Variants of a minibinder against a Trypanosoma DUF866 domain-containing protein

Target, the DUF866 domain-containing protein: MPLYRLSVSAETEGVVCIRPMRPRNWGLKVTCDACREFSPNFVYVDESEECDSGGGGTRNAAFKCASCKTLITAHIDPESYGTYRPEEDNGKGDGNSILIIEVRGATPTELEIDDKWVVEAEGATFEAADLSTDWMEYDEKSGNAVSVSQFTVEFSRLKKSK

Starting binder: MSEKEEILLEHYQKEYRRTKRHKRHGKRGIKVLEIIIEIYKERVENTSDEGEKKELEKKRRLAKRRLERYQIQYATSIEMLPVYQEKIDALQ

Structure prediction before any mutation:
């Protein structure tokens, strides 16, 4: 099972946590495993969608490589949604994980950063935060600025074992 | 319309929508920073502790530098909206 972890890093001020909004579409760019061509556009994966993969199971998304027509499928682990807590020093290595997704036939390389993020501060919650550029709000209850910049999501292939 | 032109149109439409969001959030960020700069000024004026005063002055200077960056990014968003609109119009 080719599982990929999406991990967050960012520069923050006044942020307790950042988490993905639900429901949402996860926009991915992928590299085809068969022909090594990059996808020309984002492909979208929604945990509520069911697609026929031709194998008797359901997937959240199924599409073909634009170049070689190899079947590519994706499936979100709905129990894997995580919360990034930038100021917490827990030392566990997966504290910045926000999602695990299975992608077959391709390797995901890029996540579309959009406005489907929740940012929590000490005294306020900000939904629909657009983290594709610098983002700032004011937390009236704490009297402090809340900001996120350089928001980055990285993919890592999960290894079998442990 | 060719397949490549459809891809370009979708790209510019997404960039236009993204730029509109950035403009709105940039305007809000400028507003927030102006408030915070004034709050730090008032706190500086109302403190007698030199250590606290120095720290507040540092925070105020940092907020002013961030304000300048936000103003530039906001101005860029305003400038780019008609550029993306022109590119969209050319493909329709």
């Amino acid at each position: 099972m080719p599982l990929y972890r999406l991990s967050v890093s960012a520069e923050t001020e006044g942020v307790v946590c950042i988490r993905p909004m639900r429901p949402r579409n996860w926009g991915l760019k992928v590299t085809c495993d068969a022909c090594r061509e990059f996808s020309p556009n984002f492909v979208y994966v929604d945990e509520s969608e069911e697609c026929d993969s031709g194998g008797g199971g359901t997937r959240n998304a199924a599409f073909k490589c634009a170049s070689c027509k190899t079947l590519i499928t994706a499936h979100i682990d709905p129990e894997s949604y995580g919360t990034y807590r930038p100021e917490e020093d827990n030392g566990k290595g997966d504290g910045n994980s926000i999602l695990i997704i299975e992608v077959r036939g391709a390797t995901p390389t890029e996540l579309e950063i959009d406005d489907k993020w929740v940012v929590e501060a000490e005294g306020a919650t900000f939904e629909a935060a657009d983290l594709s550029t610098d983002w700032m709000e004011y937390d009236e209850k704490s009297g402090n600025a809340v900001s996120v910049s350089q928001f980055t999501v990285e993919f890592s292939r999960l290894k079998k074992s442990k | 319309m060719s397949e490549k032109e459809e891809i370009l149109l979708e790209h510019y439409q997404k960039e236009y929508r993204r730029t509109k969001r950035h403009k709105r959030h940039g305007k809000r960020g400028i507003k927030v920073l102006e408030i915070i700069i004034e709050i730090y000024k008032e706190r500086v004026e109302n403190t007698s502790d030199e250590g606290e005063k120095k720290e507040l002055e540092k925070k105020r200077r940092l907020a002013k530098r961030r304000l300048e960056r936000y103003q530039i990014q906001y101005a860029t968003s305003i400038e780019m909206l008609p550029v993306y609109q022109e590119k969209i119009d050319a493909l329709q």

All structures and changes in binding described here were predicted by computation, and none was measured.

1. For the R21M mutant, the predicted strength of binding shrank. Arg21, on the binder's first helix, had formed a salt bridge with target Asp130, and with methionine there the binder could not be placed reliably. The positive charge probably mattered, and the starting design was retained.

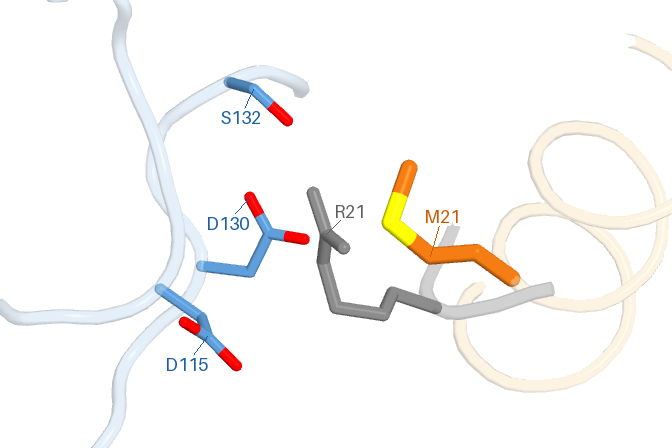
R21M beside target Asp115, Asp130 and Ser132, with the old side chain in gray, the new one in orange and target residues in blue. Each close-up shows one of several predicted models, with close polar atoms joined by dashes; a bond that most other predictions lack is treated as absent in the text.

2. The change Y70F was predicted to be strongly affinity-enhancing. On the second helix, Tyr70 had only grazed target Asp134 and Met136, whereas Phe70 lay against both and against Trp135. Binder Ile7 and Glu10 also gained contacts with target Pro40 and Asn41, respectively. Removing the hydroxyl may have let the ring settle onto a largely nonpolar patch. This mutant became the best design so far.

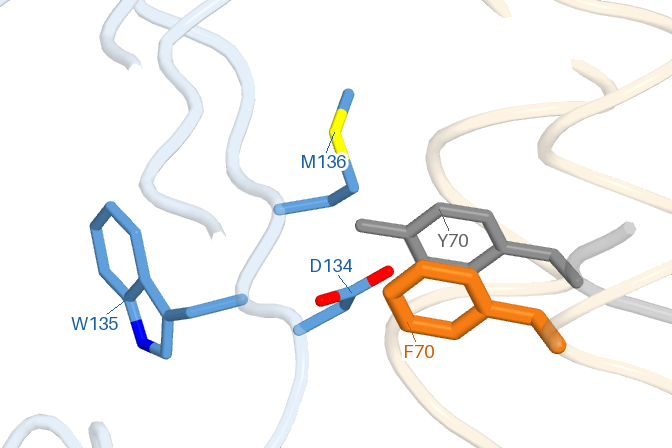
Y70F with target Asp134, Trp135 and Met136.

3. Relative to the best design so far, R66F was expected to bind about the same, and it was not kept. Arg66, on the second helix, had paired with target Glu13 and touched Met136. Phenylalanine gave up the salt bridge but covered target Asp134, Met136, Ser147 and Ser149. Contacts elsewhere were both made and broken, and the exchanges apparently balanced.

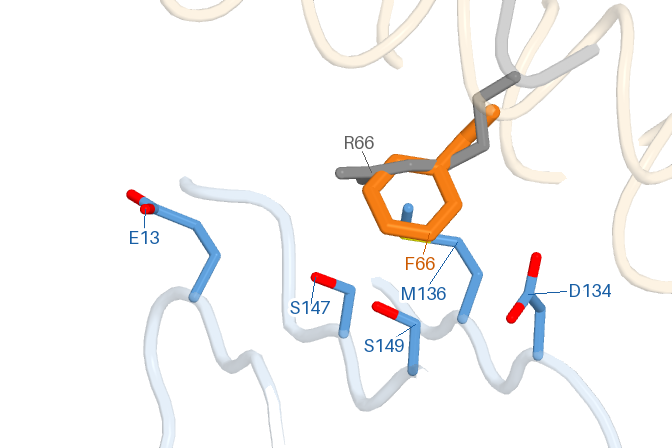
R66F with target Glu13, Asp134, Met136, Ser147 and Ser149.

4. With H22L and G29F together, modelled binding weakened greatly. On the first helix, His22 had hydrogen-bonded to target Ser132 and rested against Thr133, while Gly29 had no stable contact. The mutant gave no dependable bound arrangement. The lost hydrogen bond, crowding by the new ring, or both could have been responsible.

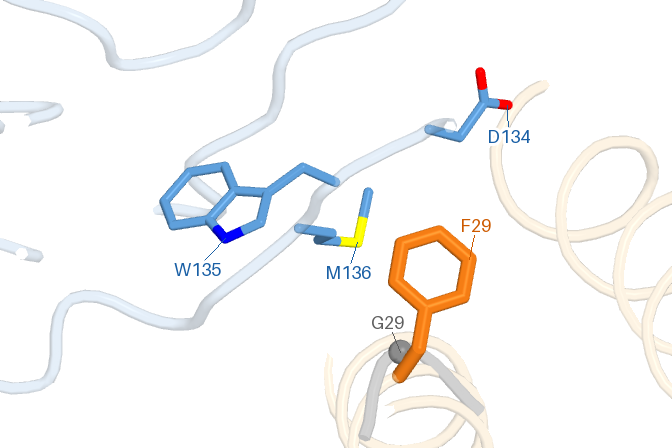
G29F near target Asp134, Trp135 and Met136.

5. The pair E3V and H25Y was computed to be strongly affinity-reducing. Binder position 3 made no lasting contact in either form. Farther along the first helix, His25 had touched target Trp135 and hydrogen-bonded to the Met136 backbone, whereas Tyr25 lay against Asp130 instead. Binder Glu10 also lost its packing with target Asn41. The larger ring may have fitted poorly, though its effect was not isolated.

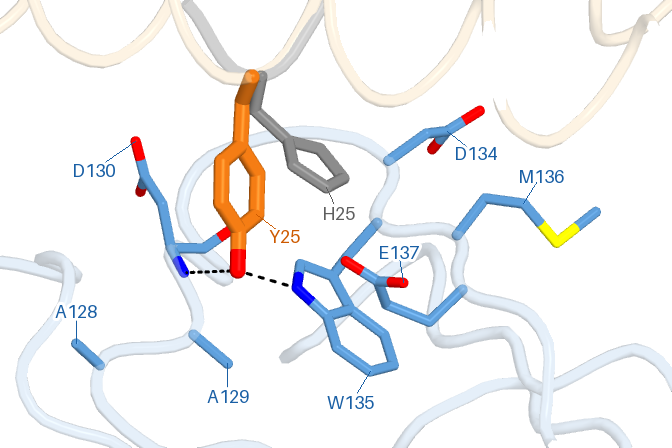
H25Y with target Asp130, Trp135, Met136 and their neighbors.

6. Compared with the best design so far, R21W was predicted to bind far worse. Binder Arg21 had lain against target Asp115 and Asp130, forming a salt bridge with the latter, and the tryptophan mutant could not be positioned with confidence. Like the methionine result, this suggested that the acidic patch favored a cation over a hydrophobic group.

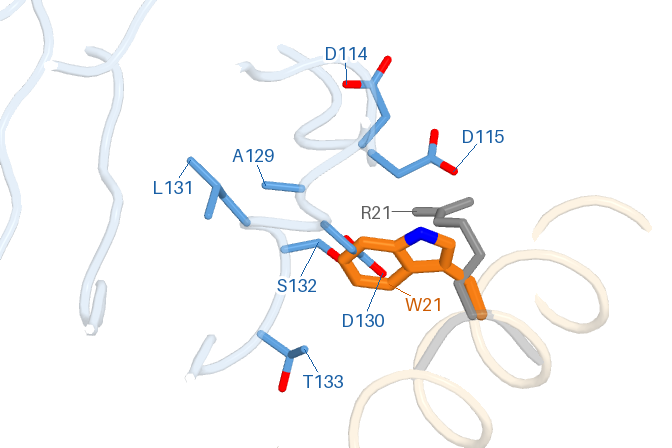
R21W laid onto the earlier design's pose, with target residues including Asp115, Asp130 and Ser132.

7. For the K58R mutant, the computed strength of binding persisted at about the same level. Neither side chain at this second-helix position engaged the target steadily, and the charge was conserved. The change was not carried forward.

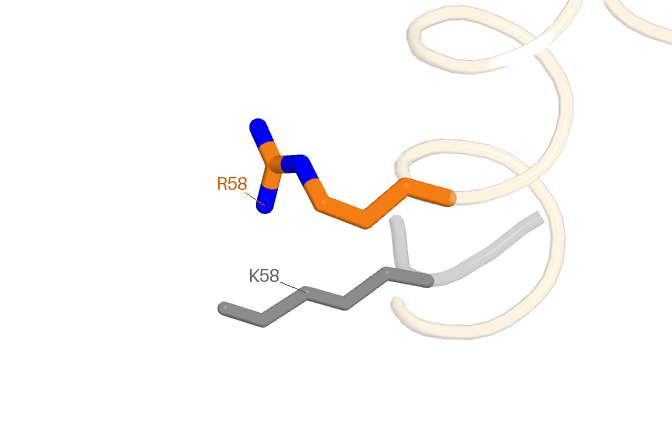
K58R, with no target residue close enough to be drawn.

8. H11L was classed as affinity-reducing in the prediction. Histidine and leucine at this first-helix position both merely brushed target Asn41, although binder Gln73 lost its contact with target Thr133. The local contacts did not explain the decline.

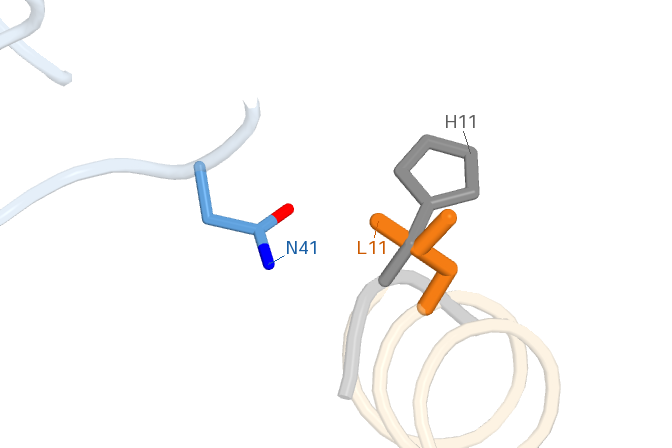
H11L beside target Asn41.

9. Against the best design so far, F70N was expected to bind worse. Binder Phe70 had covered target Asp134, Trp135 and Met136, but Asn70 held no steady contact. Binder His25 and Val32 also lost interactions with target Met136 and Tyr138, respectively. A small polar amide seemed unable to replace the ring's nonpolar surface.

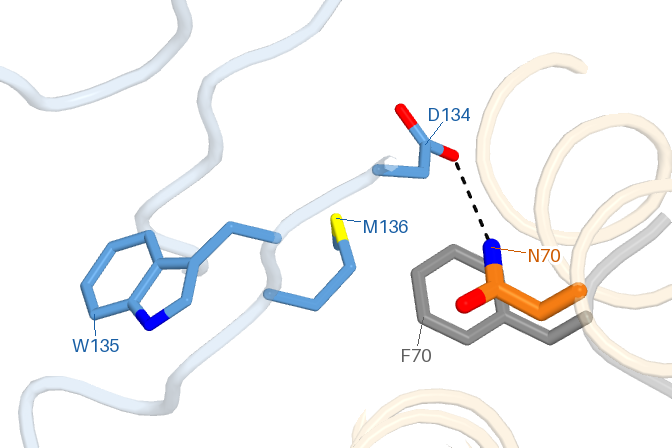
F70N with target Asp134, Trp135 and Met136.

10. With R28K, predicted binding strength fell sharply. Lysine preserved the salt bridge from this first-helix position to target Glu137, but binder His25 lost its hydrogen bond to the backbone of target Met136. That bond had also disappeared in mutant 3 without a net penalty, so the contacts left the size of the loss unexplained. Arginine's longer reach may have mattered.

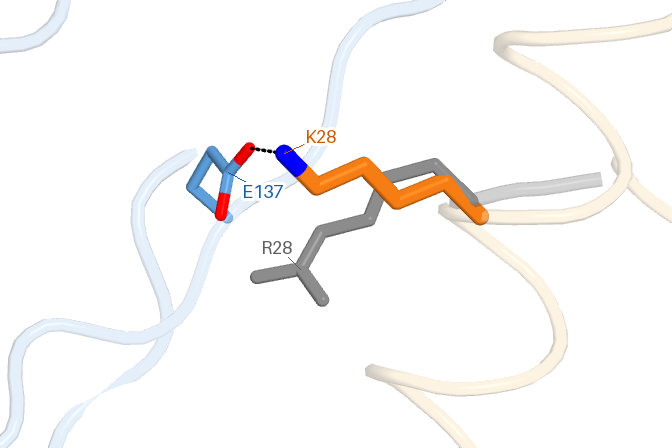
R28K beside target Glu137.

11. Together, H22N and H25V were predicted to be strongly affinity-reducing. The two binder histidines had hydrogen-bonded to target Ser132 and the Met136 backbone while touching Thr133 and Trp135. Without them, no reliable complex emerged. Valine's side chain cannot form hydrogen bonds and asparagine has a shorter reach, so either could have contributed.

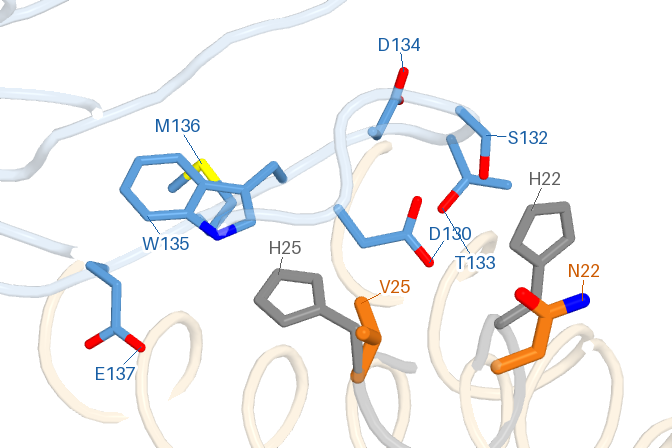
H22N and H25V with target residues including Ser132, Thr133, Trp135 and Met136.

12. Relative to the best design so far, the mutant carrying H22R and F70W was modelled as binding far worse. Both new side chains kept their predecessors' target partners. Elsewhere, gains included a salt bridge from binder Arg21 to target Asp115, and losses included a hydrogen bond from binder Arg43 to the backbone of target Gly143. Added bulk may have shifted the fit, but the contacts offered no clear cause.

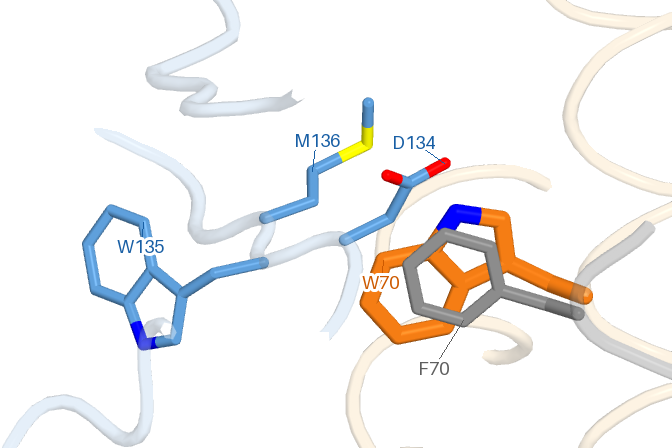
F70W with target Asp134, Trp135 and Met136.

13. For I7V combined with F70M, the expected strength of binding diminished. On the first helix, Val7 still touched target Pro40, but its backbone no longer hydrogen-bonded to Asn41. Binder Met70 retained target Asp134 and Met136 while losing Trp135. A flexible chain may have been a poor substitute for the flat ring, although the two changes were not separated.

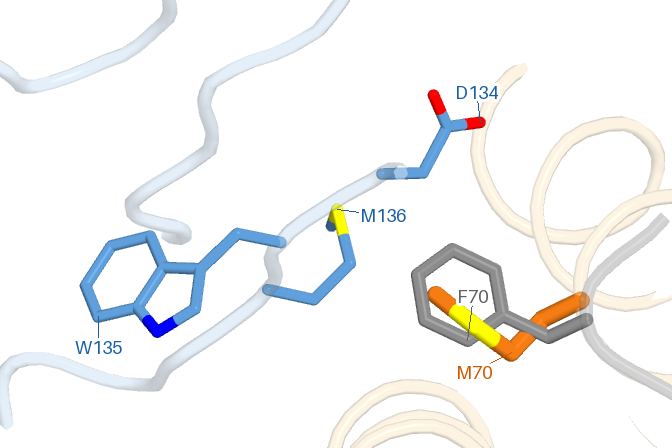
F70M with target Asp134, Trp135 and Met136.

14. The pair I35Y and R66F was computed to be affinity-enhancing and gave the new best design so far. On the first helix, Tyr35 reached target Tyr138, where isoleucine had made no stable contact. Binder Phe66 again traded the salt bridge with target Glu13 for broader packing, and binder Ile36 gained contact with target Met136. Since R66F alone had been neutral, the gain probably depended on Tyr35, by itself or in concert with Phe66.

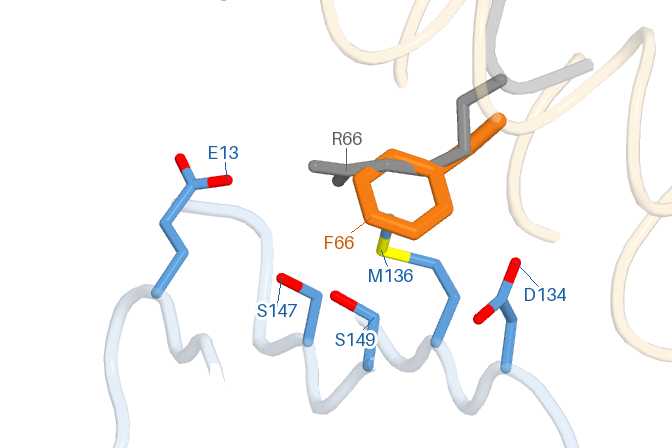
R66F among target Glu13, Asp134, Met136, Ser147 and Ser149.

15. Compared with that design, K14H was predicted to bind better, and it was kept. Lys14, on the first helix, had formed a hydrogen bond with target Tyr44 and a salt bridge with Glu112. Histidine instead lay against target Phe42 and Glu112 and hydrogen-bonded to the latter, while binder Tyr35 gained a hydrogen bond to target Glu140. A polar ring plausibly suited this partly aromatic, partly acidic site.

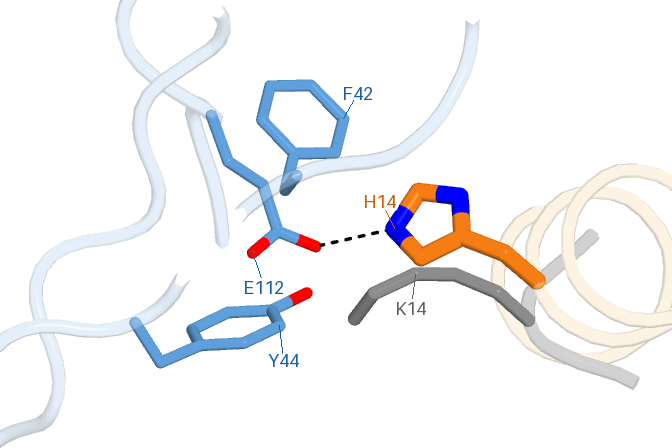
K14H with target Phe42, Tyr44 and Glu112.

16. With H25N and L33T, the modelled strength of binding grew, and both changes were carried forward. By then, binder His25 had been touching target Asp130, Thr133 and Trp135 and hydrogen-bonding to the Asp134 backbone. Asparagine replaced these contacts with a hydrogen bond to target Asp130, while binder Thr33 stayed against target Met136 as leucine had. Binder Tyr40 gained packing with target Asn144, and the bond from Tyr35 to target Glu140 disappeared. Smaller side chains on the first helix may have eased the fit, but neither change could be credited alone.

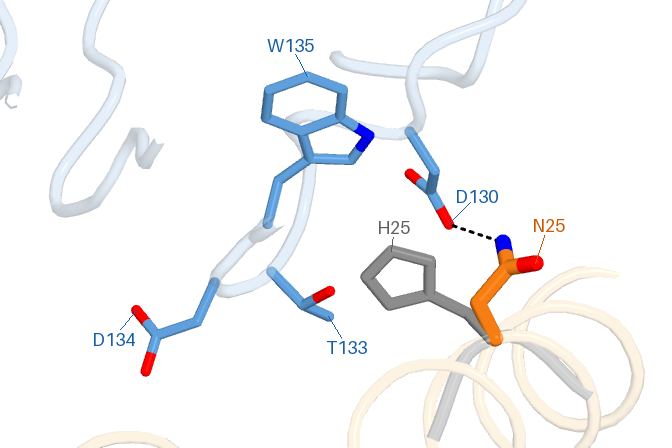
H25N with target Asp130, Thr133, Asp134 and Trp135.

17. Relative to the best design so far, I7S with L62H was expected to bind about equally well, and the pair was not kept. Binder Ser7 lost isoleucine's contact with target Pro40 but added a hydrogen bond to Asn41. On the second helix, His62 touched and hydrogen-bonded to target Glu13, which leucine had scarcely reached. The new bonds may only have offset the lost packing and the cost of shedding water.

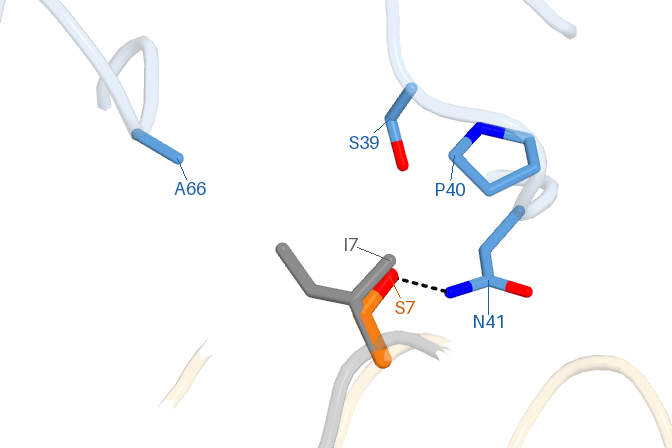
I7S with target Ser39, Pro40, Asn41 and Ala66.

The best design overall was mutant 16, which carried K14H, H25N, L33T, I35Y, R66F and Y70F. It was predicted to bind far better than the starting binder, and its interface was modelled with confidence.

Final binder: MSEKEEILLEHYQHEYRRTKRHKRNGKRGIKVTEYIIEIYKERVENTSDEGEKKELEKKRRLAKRFLERFQIQYATSIEMLPVYQEKIDALQ

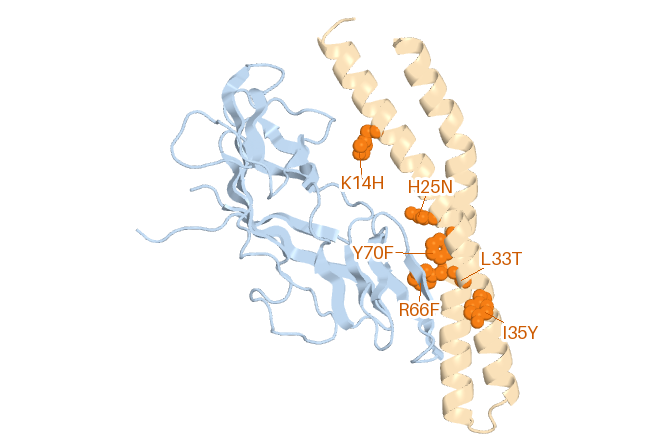
The whole final complex, with the target in pale blue, the binder in pale orange and the side chains that differ from the start as orange spheres.

The predictions favored a binder that covered the target's strand from Trp135 to Tyr138 with mostly nonpolar side chains. Phenylalanine served best at binder position 70. Binder Tyr35, Ile36 and Ile39 gathered around target Tyr138, and Phe66, favored in company with Tyr35, joined Thr33 against target Met136.

Around this patch, the predictions favored arginine at binder positions 21 and 28, facing target Asp130 and Glu137, while binder Arg69 paired with target Asp134. Histidine was preferred to lysine at binder position 14. His22 and Asn25 supplied further hydrogen bonds from the binder, though they were tested only in paired changes. The choices to avoid were hydrophobic replacements for Arg21, lysine at 28, leucine at 11, and tyrosine or asparagine at 70. On the weaker evidence of double mutants, the predictions also argued against replacing His22, against tyrosine or valine at 25, and against tryptophan or methionine at 70.